# Editing a nanobody against a bacterial DUF1801 domain-containing protein

Phe57 was the most distinctive residue of the site studied here: a loop aromatic on the target, followed by the polar or charged Lys58, Asn59 and His60. Around it lay a second aromatic surface, formed by Tyr39, Tyr50 and Phe64, and a polar patch that included Ser62 and Gln88. The target was a bacterial DUF1801 domain-containing protein, and the binder was a nanobody of 122 residues. Every structure and every outcome below came from computation; none was measured in a laboratory.

Target sequence: MVSVDEYLAGTSAPNREALERIRRVIKQSLPDAIEQMSYGIPGFKYQGKYLCGYAAFKNHLSFFPASNAIAELHDELAGYKLSKGTIQFTLDNQIPEPLLVKLLAVRRSEIESKK

Starting design: QVQLQESGGGSVQAGGSLTLSCAASGYTDNILKMGWFRQAPGKENEGVAAILAIGGIATYADSVKGRFTISRDNAKDTVYLRMNSLKPEDTAIYYCASVVEDPGEFGFKIYWGQGTQVTVSS

Computed backbone of the complex, before any changes:
């Protein structure tokens, strides 16, 4: 089984730095979230449910905060390539910490309201 | 979306070798991981081997370590499973699977091939 540390060690140094930043923001924002690999990407669960994931690709990086977080913060995400559950970003246009915190807060609240 | 086409299945005697191929097409730059699962008669689906798209880290089930090798040809978006020292207990339908960035709810999804039969005679 591949660990989160092993996944990150296999990424390029610039991509690894960008993903490690996201990892730290999640840990700081939700210290009770459980870090794990799911479907070959690193991420977190909160209260037994999917919180978020992140990954490097050939030509971009992605953050996966689930669809409601993206929909609710859509106007603040105008500078990113989006799909329903994905925010694609690049090293030149990373997701700033305050916006990551907002995305996590929306998804956390969604998890807490649904039990 | 990604389509997966397996090939290379068949029948061999115990101790023999086979190589399975899985060709991926569609949005293949968005592949996160590719791998092989198998289902023997009367048994549950078992992960056999997988390889990450970034970094190329391969993982194996304990039952196949040292006998099977997974590899990926990135230029052709094809994953191979070289199976050596085959045993009758390796008899199963082998399925290719790929985890792909996907426009759905969570942003990734598993795609499956149709399966290819491997039969190992004692």
């Amino acid at each position: 089984m591949v660990s989160v540390d092993e996944y990150l060690a296999g990424t390029s140094a610039p991509n690894r730095e960008a993903l490690e930043r996201i990892r730290r923001v999640i840990k700081q924002s939700l210290p009770d979230a459980i870090e794990q690999m799911s479907y070959g990407i690193p991420g977190f669960k909160y209260q037994g449910k999917y919180l978020c994931g992140y990954a490097a690709f050939k030509n971009h990086l992605s953050f996966f905060p689930a669809s409601n977080a993206i929909a609710e913060l859509h106007d603040e995400l105008a500078g990113y390539k989006l799909s329903k559950g994905t925010i694609q970003f690049t090293l030149d246009n990373q997701i700033p910490e305050p916006l990551l915190v907002k995305l996590l807060a929306v998804r956390r609240s969604e998890i807490e309201s649904k039990k | 979306q990604v389509q997966l086409q397996e090939s290379g299945g068949g029948s061999v005697q115990a101790g023999g070798s086979l190589t399975l191929s899985c060709a991926a097409s569609g949005y293949t730059d968005n592949i996160l991981k590719m791998g092989w699962f198998r289902q023997a008669p009367g048994k549950e689906n078992e992960g056999v081997a997988a390889i990450l798209a970034i970094g190329g880290i391969a993982t194996y089930a304990d039952s196949v370590k040292g006998r099977f090798t997974i590899s990926r040809d990135n230029a052709k978006d094809t994953v191979y499973l070289r199976m050596n020292s085959l045993k009758p207990e390796d008899t199963a339908i082998y399925y290719c699977a790929s985890v792909v960035e996907d426009p759905g709810e969570f942003g990734f999804k598993i795609y499956w091939g149709q399966g290819t039969q491997v039969t190992v005679s004692s």

Binder residues are numbered sequentially along the chain, not by an antibody scheme. In the starting design, Leu32 (CDR1) and Ile54 (CDR2) lay against Phe57, and Leu52 and Ile57 (CDR2) met Val2. Glu101 (CDR3) also touched Phe57, and it hydrogen-bonded to His60, Ser62 and Gln88. Phe108 (CDR3) sat among Tyr39, Ile41, Tyr50 and Phe64.

In each step, one or more edits were made to the best design so far, called the template, and the result was compared with it. An edited design became the new template only if it was predicted to be better.

## 1. G107P

This step replaced Gly107, in CDR3, with proline. The edit outperformed the starting design in silico and was carried forward. Gly107 had made only slight contact with Phe64, Gly85 and Thr86, whereas Pro107 rested firmly against Phe64. Proline has a side chain and glycine has none, so the added nonpolar surface probably suited this aromatic neighbor. Nearby, Pro103 gained a backbone hydrogen bond with Lys84, while Phe106 exchanged Tyr50 for Tyr39.

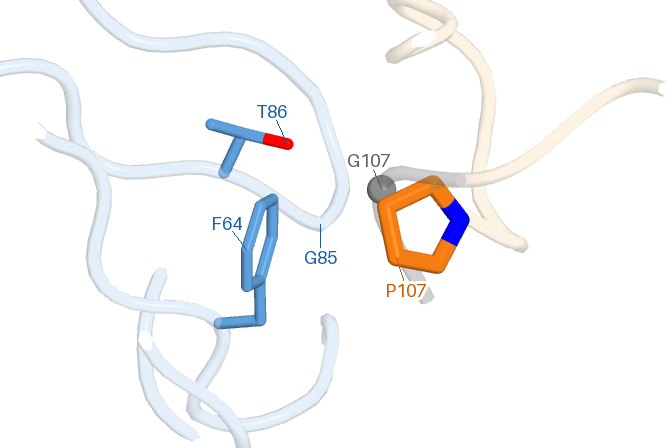
Close-up of G107P, with the old side chain in gray, the new one in orange and target residues Phe64, Gly85 and Thr86 in blue. Here and below, any dashes link polar atoms that lie close in one sampled model; the description keeps to bonds found in a majority of the models.

## 2. V100D

The second step changed Val100, also in CDR3, to aspartate. The predicted effect was negative, and the template was kept. Neither side chain had a lasting contact with the target, so any effect must have been indirect. Elsewhere, Lys33 lost Gly40, Leu52 lost Val2 and Glu105 lost Lys84. Binder residues Thr28 and Asp77 gained polar contacts with the target's Lys58, which evidently did not compensate. The contacts alone do not say why a negative charge here should have been unfavorable.

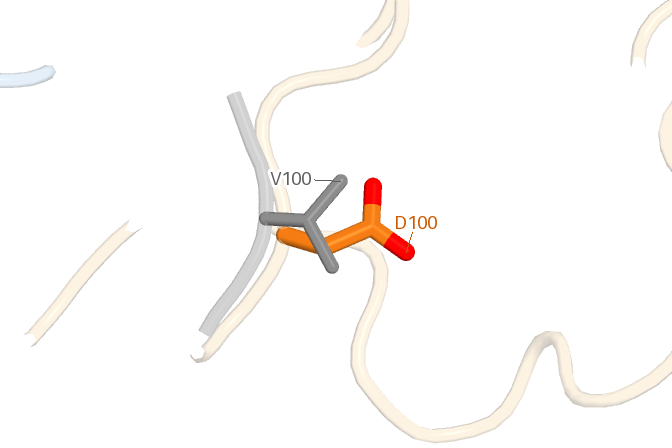
Close-up of V100D, where no target residue is near enough to be drawn.

## 3. E105S/P107Y

Two CDR3 edits were made together: Glu105 became serine and Pro107 became tyrosine. The pair was predicted to impair binding severely, and the template stood. Glu105 had hydrogen-bonded to Ser67 and lain against Ser67 and Lys84; Ser105 only grazed Ser83 and Lys84. Tyr107, by contrast, added Tyr50 and Gly85 to the existing contact with Phe64. A likely reason for the loss is that serine is shorter than glutamate and carries no charge to offer Lys84. Because the edits came together, however, the share of each remains unknown.

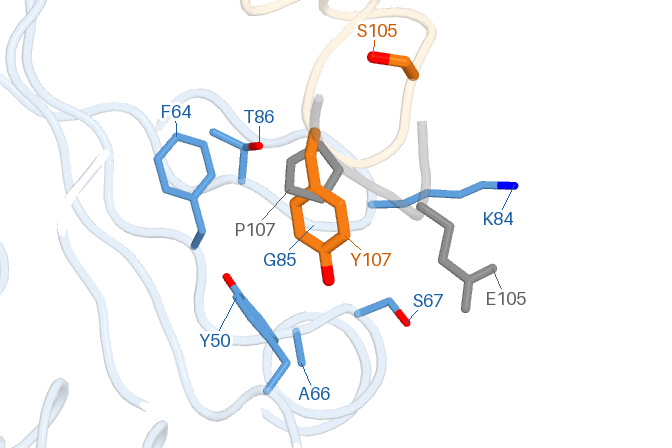
Close-up of E105S and P107Y, with target residues including Tyr50, Phe64, Ser67 and Lys84.

## 4. E101Y/G104D

Here Glu101 became tyrosine and Gly104 became aspartate, both in CDR3. In silico the double edit underperformed the template by a wide margin and was dropped. Glu101 had touched Phe57 and Phe64 and hydrogen-bonded to His60, Ser62 and Gln88, while Gly104 had lightly touched Ser83, Lys84 and Gly85. After the edits, neither residue could be placed reliably against the target. Tyrosine is bulkier than glutamate and lacks its negative charge, which may have cost the polar contacts, but the effect of Asp104 cannot be separated from it.

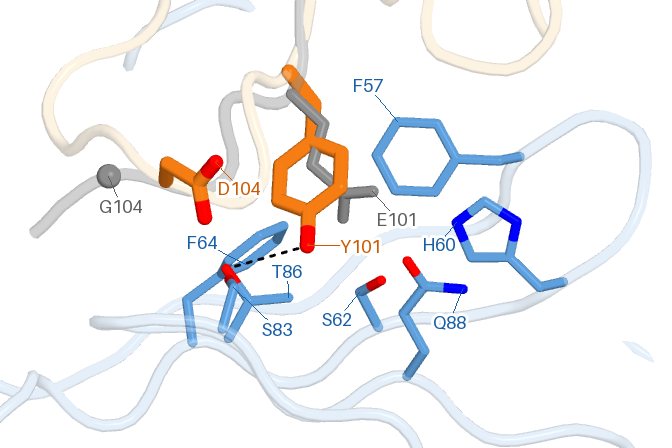
Close-up of E101Y and G104D, with target residues including Phe57, His60, Ser62, Phe64 and Gln88.

## 5. G104I/F108P

Gly104 was changed to isoleucine and Phe108 to proline, again within CDR3. The predicted effect was strongly negative, so neither edit was kept. Phe108 had been in contact with Tyr39, Ile41 and Phe64; Pro108 kept Tyr39 alone. Ile104 touched Lys84 and Gly85 no more firmly than glycine had. Proline is smaller than phenylalanine and not aromatic, so it probably covered too little of this greasy surface. Val99, Glu105 and Pro107 also lost contacts, and the two edits cannot be judged apart.

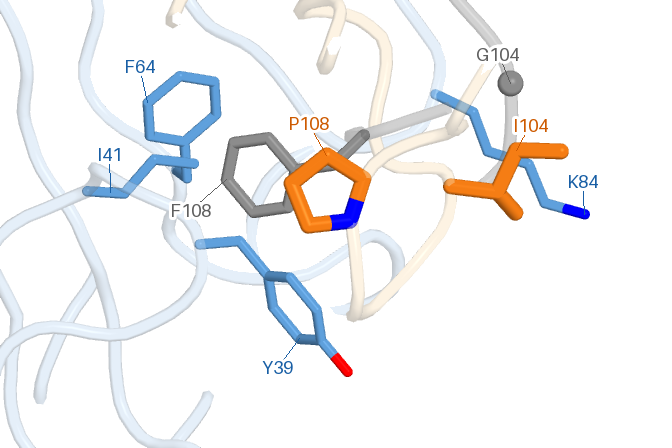
Close-up of G104I and F108P, with target residues Tyr39, Ile41, Phe64 and Lys84.

## 6. Y27Q/G104N

This step joined a CDR1 edit, Tyr27 to glutamine, with a CDR3 edit, Gly104 to asparagine. Together they were predicted to impair binding, and the template remained in place. Position 27 had no lasting target contact before or after. Asn104 lost even the light touches glycine had made, and the neighboring Pro103 gave up its backbone hydrogen bond with Lys84. Phe106 gained Tyr50, Ala66 and Gly85, yet the balance was still unfavorable. The added bulk at 104 may have disturbed the loop, though Y27Q cannot be excluded as a cause.

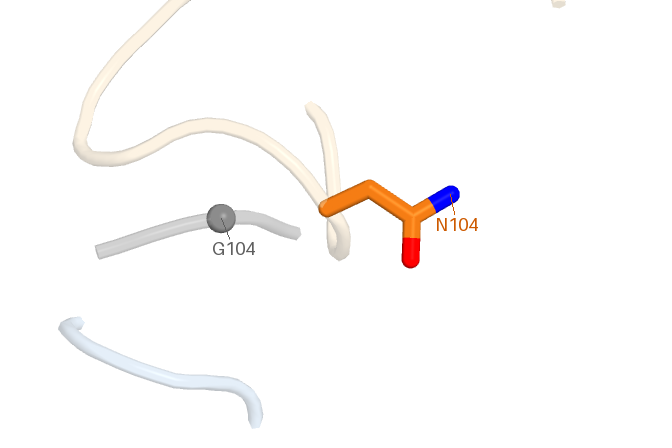
Close-up of G104N, where no target residue is near enough to be drawn.

## 7. I110T

Ile110, near the end of CDR3, was replaced by threonine. The predicted effect was neutral, and the template was left as it was. Neither isoleucine nor threonine held a steady contact with the target in these models, and no other contact changed. Exchanging a nonpolar side chain for a polar one probably mattered little because the target was not close by.

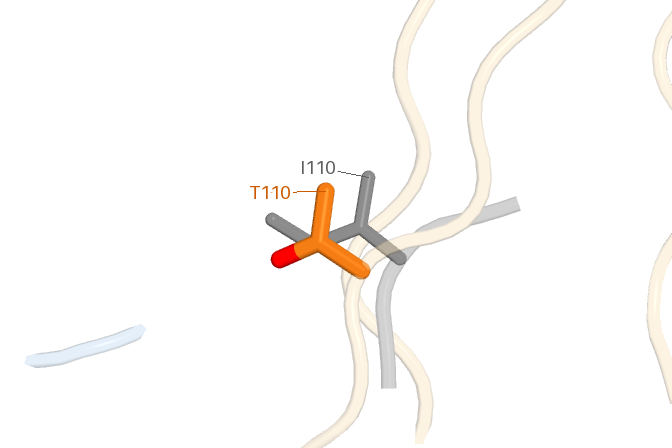
Close-up of I110T, where no target residue is near enough to be drawn.

## 8. I54L

In CDR2, Ile54 was changed to leucine. The edit underperformed the template in silico and was not retained. Ile54 had lain against Thr11 and Phe57; Leu54 kept Phe57 but exchanged Thr11 for Ala56, and Leu52 lost its contact with Val2. The two side chains are equally nonpolar and contain the same number of atoms, so neither polarity nor bulk accounts for the result. The contacts show a small rearrangement without fully explaining it.

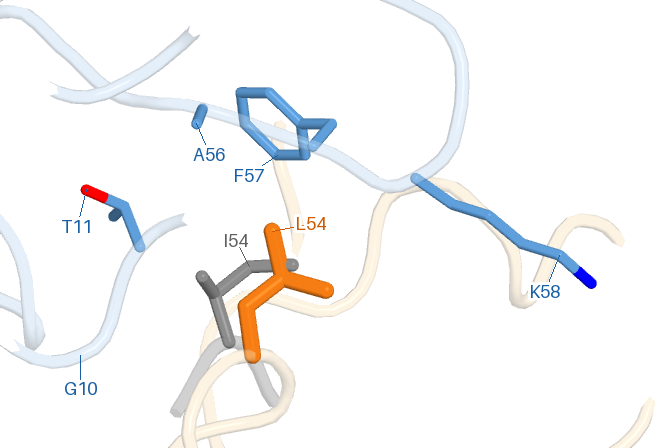
Close-up of I54L, with target residues including Thr11, Ala56 and Phe57.

## 9. L52F/G55A

Two CDR2 edits were combined, Leu52 to phenylalanine and Gly55 to alanine. Binding was predicted to be impaired, and the template did not change. This happened although both new side chains touched more of the target: Phe52 kept Val2 and Gly40 and added Tyr7, while Ala55 met Tyr7 and Gly10, where glycine had only brushed Gly10. Contacts were lost elsewhere, between Lys33 and Gly40, Ile54 and Thr11, and Val99 and Tyr39. The larger side chains may have displaced these neighbors, but the pair does not reveal which edit was responsible.

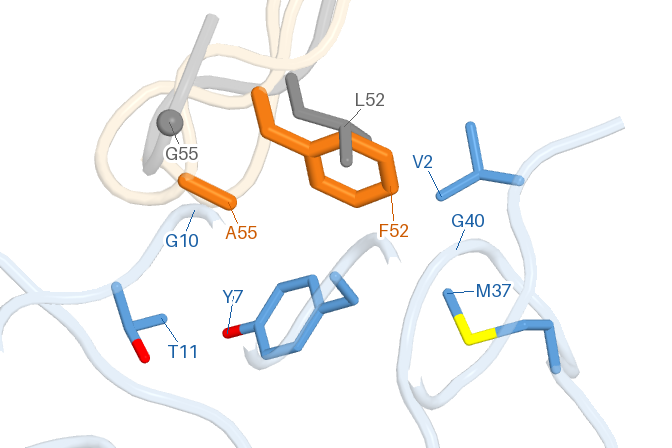
Close-up of L52F and G55A, with target residues including Val2, Tyr7, Gly10 and Gly40.

## 10. E105L

Glu105 in CDR3 was replaced by leucine, this time with no accompanying edit. The predicted effect was strongly negative, and the template was retained. Glu105 had hydrogen-bonded to Ser67 and touched both Ser67 and Lys84; Leu105 kept only the contact with Lys84. Leucine is similar in size but uncharged, so it could neither replace the hydrogen bond nor offer a negative charge to the lysine. That is the likeliest reading of the loss.

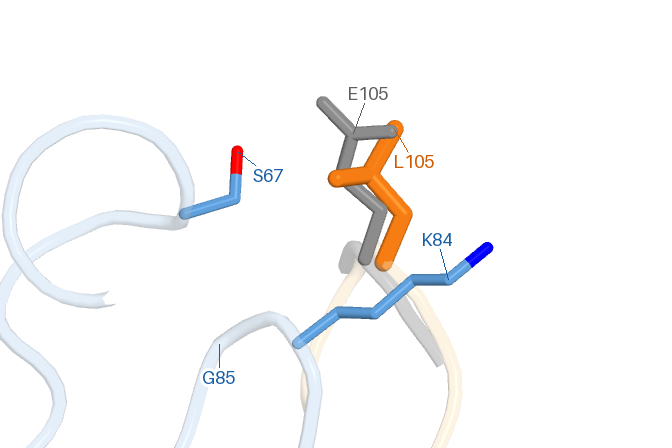
Close-up of E105L, with target residues Ser67, Lys84 and Gly85.

## 11. V99T/F106W

Val99 became threonine and Phe106 became tryptophan, both in CDR3. The double edit performed about as well as the template in silico and was not carried forward. Thr99 kept valine's contact with Tyr39. Trp106 also held Tyr39 and reached Tyr50 as well, while Lys33 gained Tyr39 and Phe108 gained Tyr50. Tryptophan is aromatic like phenylalanine, which may be why it was tolerated, but the additional contacts brought no predicted gain.

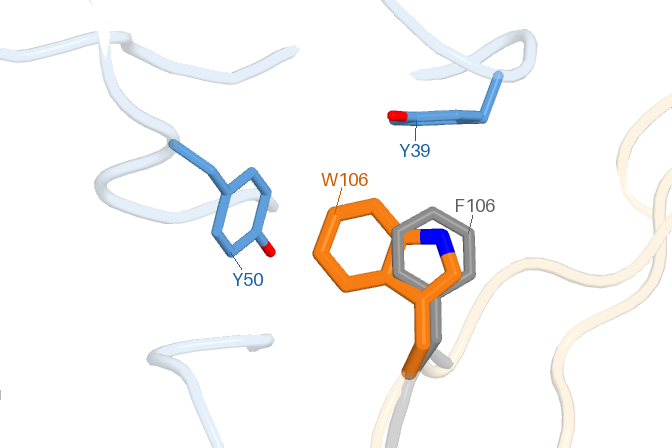
Close-up of F106W, with target residues Tyr39 and Tyr50.

## 12. G104S

Gly104 was changed to serine alone. This single edit was predicted to impair binding severely, and the template was unchanged. The glycine had lightly touched Ser83, Lys84 and Gly85; serine still touched the first two, but Glu105 next to it lost its packing against Ser67. Serine is small, so the result suggests that position 104 had little room for any side chain. The modest change in contacts does not by itself account for so large an effect.

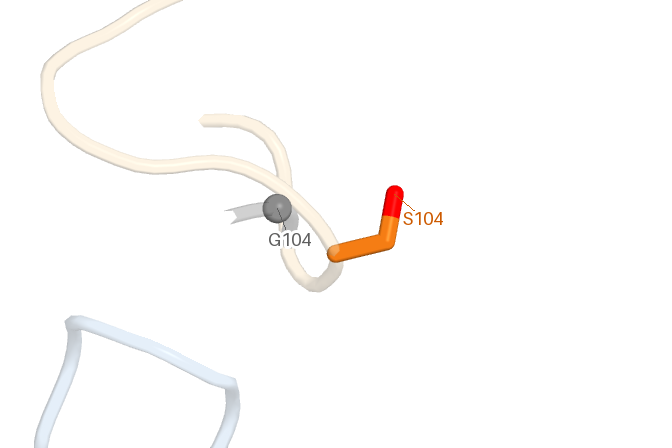
Close-up of G104S, where no target residue is near enough to be drawn.

## 13. K33Q/E101Y

Lys33 in CDR1 became glutamine, and Glu101 in CDR3 became tyrosine. The pair underperformed the template in silico by a large margin and was discarded. The whole binder shifted on the target. Gln33 made only slight contact with Tyr39 and Gly40. Tyr101 kept Phe64 and formed new hydrogen bonds to Thr86 and the backbone of Gly85, but it lost Phe57, His60, Ser62 and Gln88. Tyrosine, uncharged and bulkier, probably could not stand in for glutamate in the polar patch, although K33Q may have contributed.

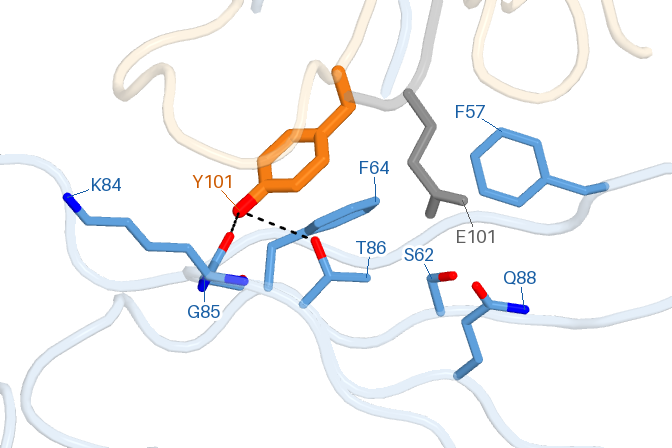
Close-up of E101Y, with target residues including Phe57, Ser62, Phe64, Thr86 and Gln88.

## 14. G55Q/I110T

Gly55 in CDR2 became glutamine, and I110T was made alongside it. The pair was predicted to improve binding and became the new template. Gln55 formed hydrogen bonds to Tyr7 and Thr11 and lay against Tyr7 and Gly10, where glycine had only brushed Gly10. Position 110 again had no steady contact. Since I110T alone had made no difference on the same template, the gain most likely came from Gln55, whose long polar side chain suited the hydroxyl-bearing Tyr7 and Thr11.

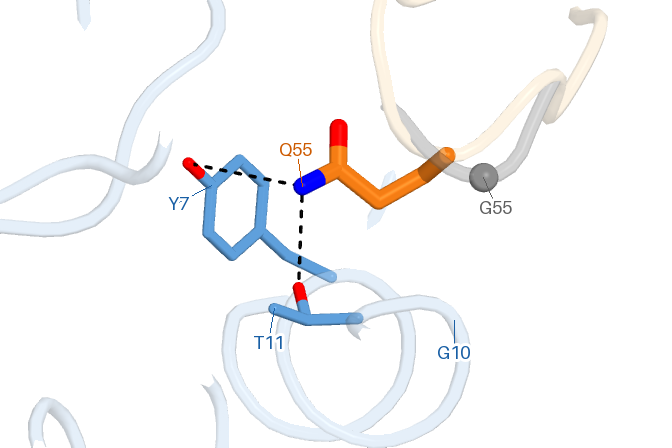
Close-up of G55Q, with target residues Tyr7, Gly10 and Thr11.

## 15. I31L/L32I

Two neighboring CDR1 residues were edited: Ile31 became leucine and Leu32 became isoleucine. The predicted effect was positive, and both edits entered the template. Leu31 grazed Phe57 much as isoleucine had. Ile32 kept Ile41 and Phe57 and added Gly40. Nearby, the side chain of Asp29 gained hydrogen bonds to the backbone of Lys58 and Asn59. Polarity and size were essentially unchanged, so the benefit may have come through this repositioned aspartate; the two edits were not tested apart.

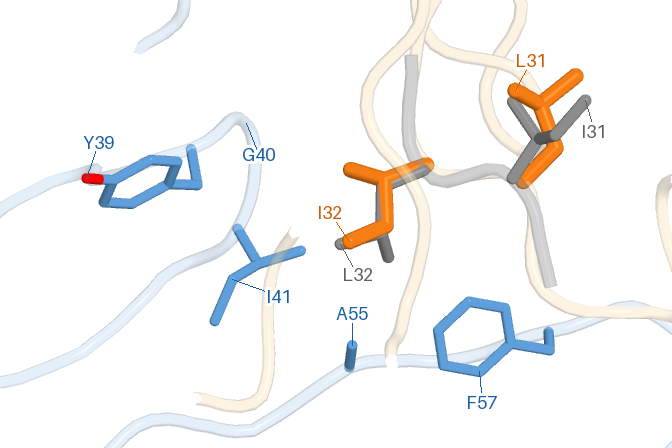
Close-up of I31L and L32I, with target residues including Gly40, Ile41 and Phe57.

## 16. L31S/E101P

Leu31 in CDR1 was changed to serine and Glu101 in CDR3 to proline. Binding was predicted to be severely impaired, and the template was preserved. Ser31 still grazed Phe57, but Asp29 lost its hydrogen bonds to the backbone of Lys58 and Asn59. Pro101 kept Phe57 and Phe64 while losing Thr86 and the hydrogen bonds to His60, Ser62 and Gln88. Proline's side chain is nonpolar and cannot form such bonds, a probable part of the loss, though the share due to L31S is unknown.

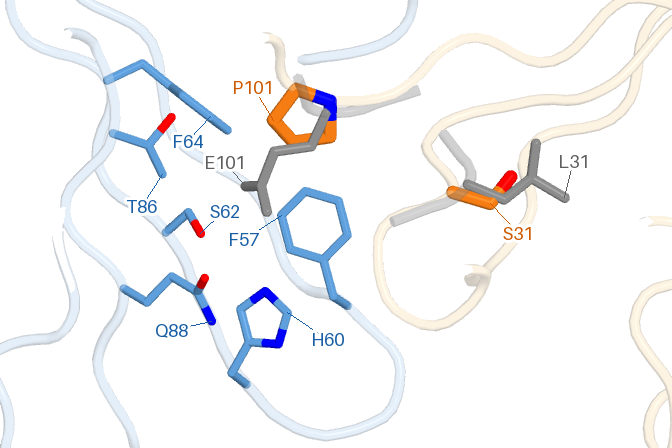
Close-up of L31S and E101P, with target residues including Phe57, His60, Ser62, Phe64 and Gln88.

## 17. I57M/V99T

Ile57 in CDR2 became methionine, and Val99 in CDR3 became threonine. The result was predicted to be level with the template, which was therefore kept. Met57 touched Val2 and Glu6 exactly as isoleucine had, and Thr99 stayed against Tyr39. Methionine is also nonpolar and of comparable size, which fits the lack of change.

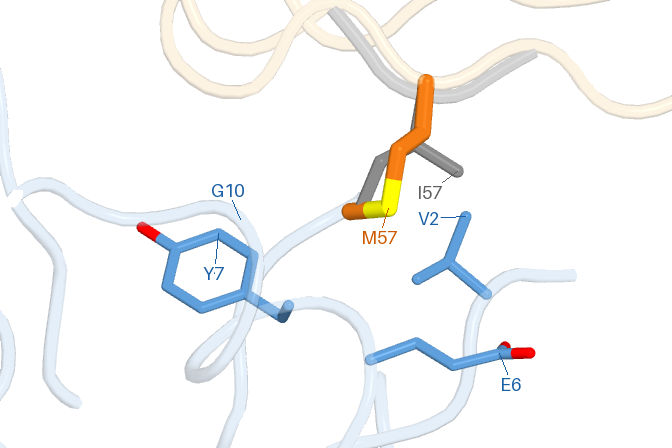
Close-up of I57M, with target residues including Val2 and Glu6.

## The final design and what the target favors

The best design was therefore the template from step 15, which carried G107P, G55Q, I110T, I31L and L32I. It was predicted to bind far better than the starting design.

Final design: QVQLQESGGGSVQAGGSLTLSCAASGYTDNLIKMGWFRQAPGKENEGVAAILAIQGIATYADSVKGRFTISRDNAKDTVYLRMNSLKPEDTAIYYCASVVEDPGEFPFKTYWGQGTQVTVSS

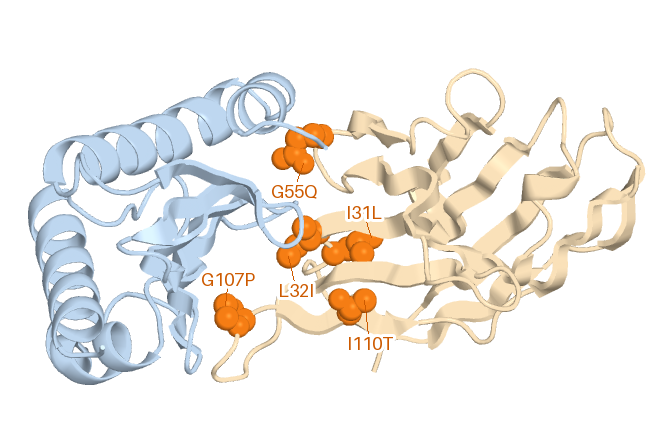
The whole final complex, with the target in pale blue, the binder in pale orange and the side chains that differ from the start as orange spheres.

The predictions favored a binder that combined nonpolar contacts with a few well-placed polar ones. In CDR3, glutamate at 101 bridged Phe57 and Phe64 and the polar group of His60, Ser62 and Gln88. Tyrosine and proline there always appeared in designs predicted to be far worse, though always with a second edit. Glutamate at 105 served Ser67 and Lys84, and its replacement by leucine alone was strongly unfavorable.

Position 104 favored glycine. Serine alone was strongly unfavorable, and aspartate, isoleucine and asparagine also appeared in losing designs, each with another edit. Proline at 107 suited Phe64. An aromatic residue at 108 appeared to suit Tyr39, Ile41 and Phe64, although its replacement was tested only alongside G104I. Position 106 accepted phenylalanine or tryptophan, and position 99 valine or threonine, near Tyr39.

In CDR2, a long polar side chain at 55 was favored beside Tyr7 and Thr11. Isoleucine was preferred to leucine at 54, near Phe57, while 57 accepted isoleucine or methionine against Val2 and Glu6. In CDR1, leucine at 31 and isoleucine at 32 were favored as a pair, together with Asp29 bonding to the Lys58–Asn59 backbone.

The predictions advise against giving up the acidic residues at 101 and 105, adding any side chain at 104, or counting extra contacts as a gain in themselves: several edits that touched more of the target were still predicted to be worse.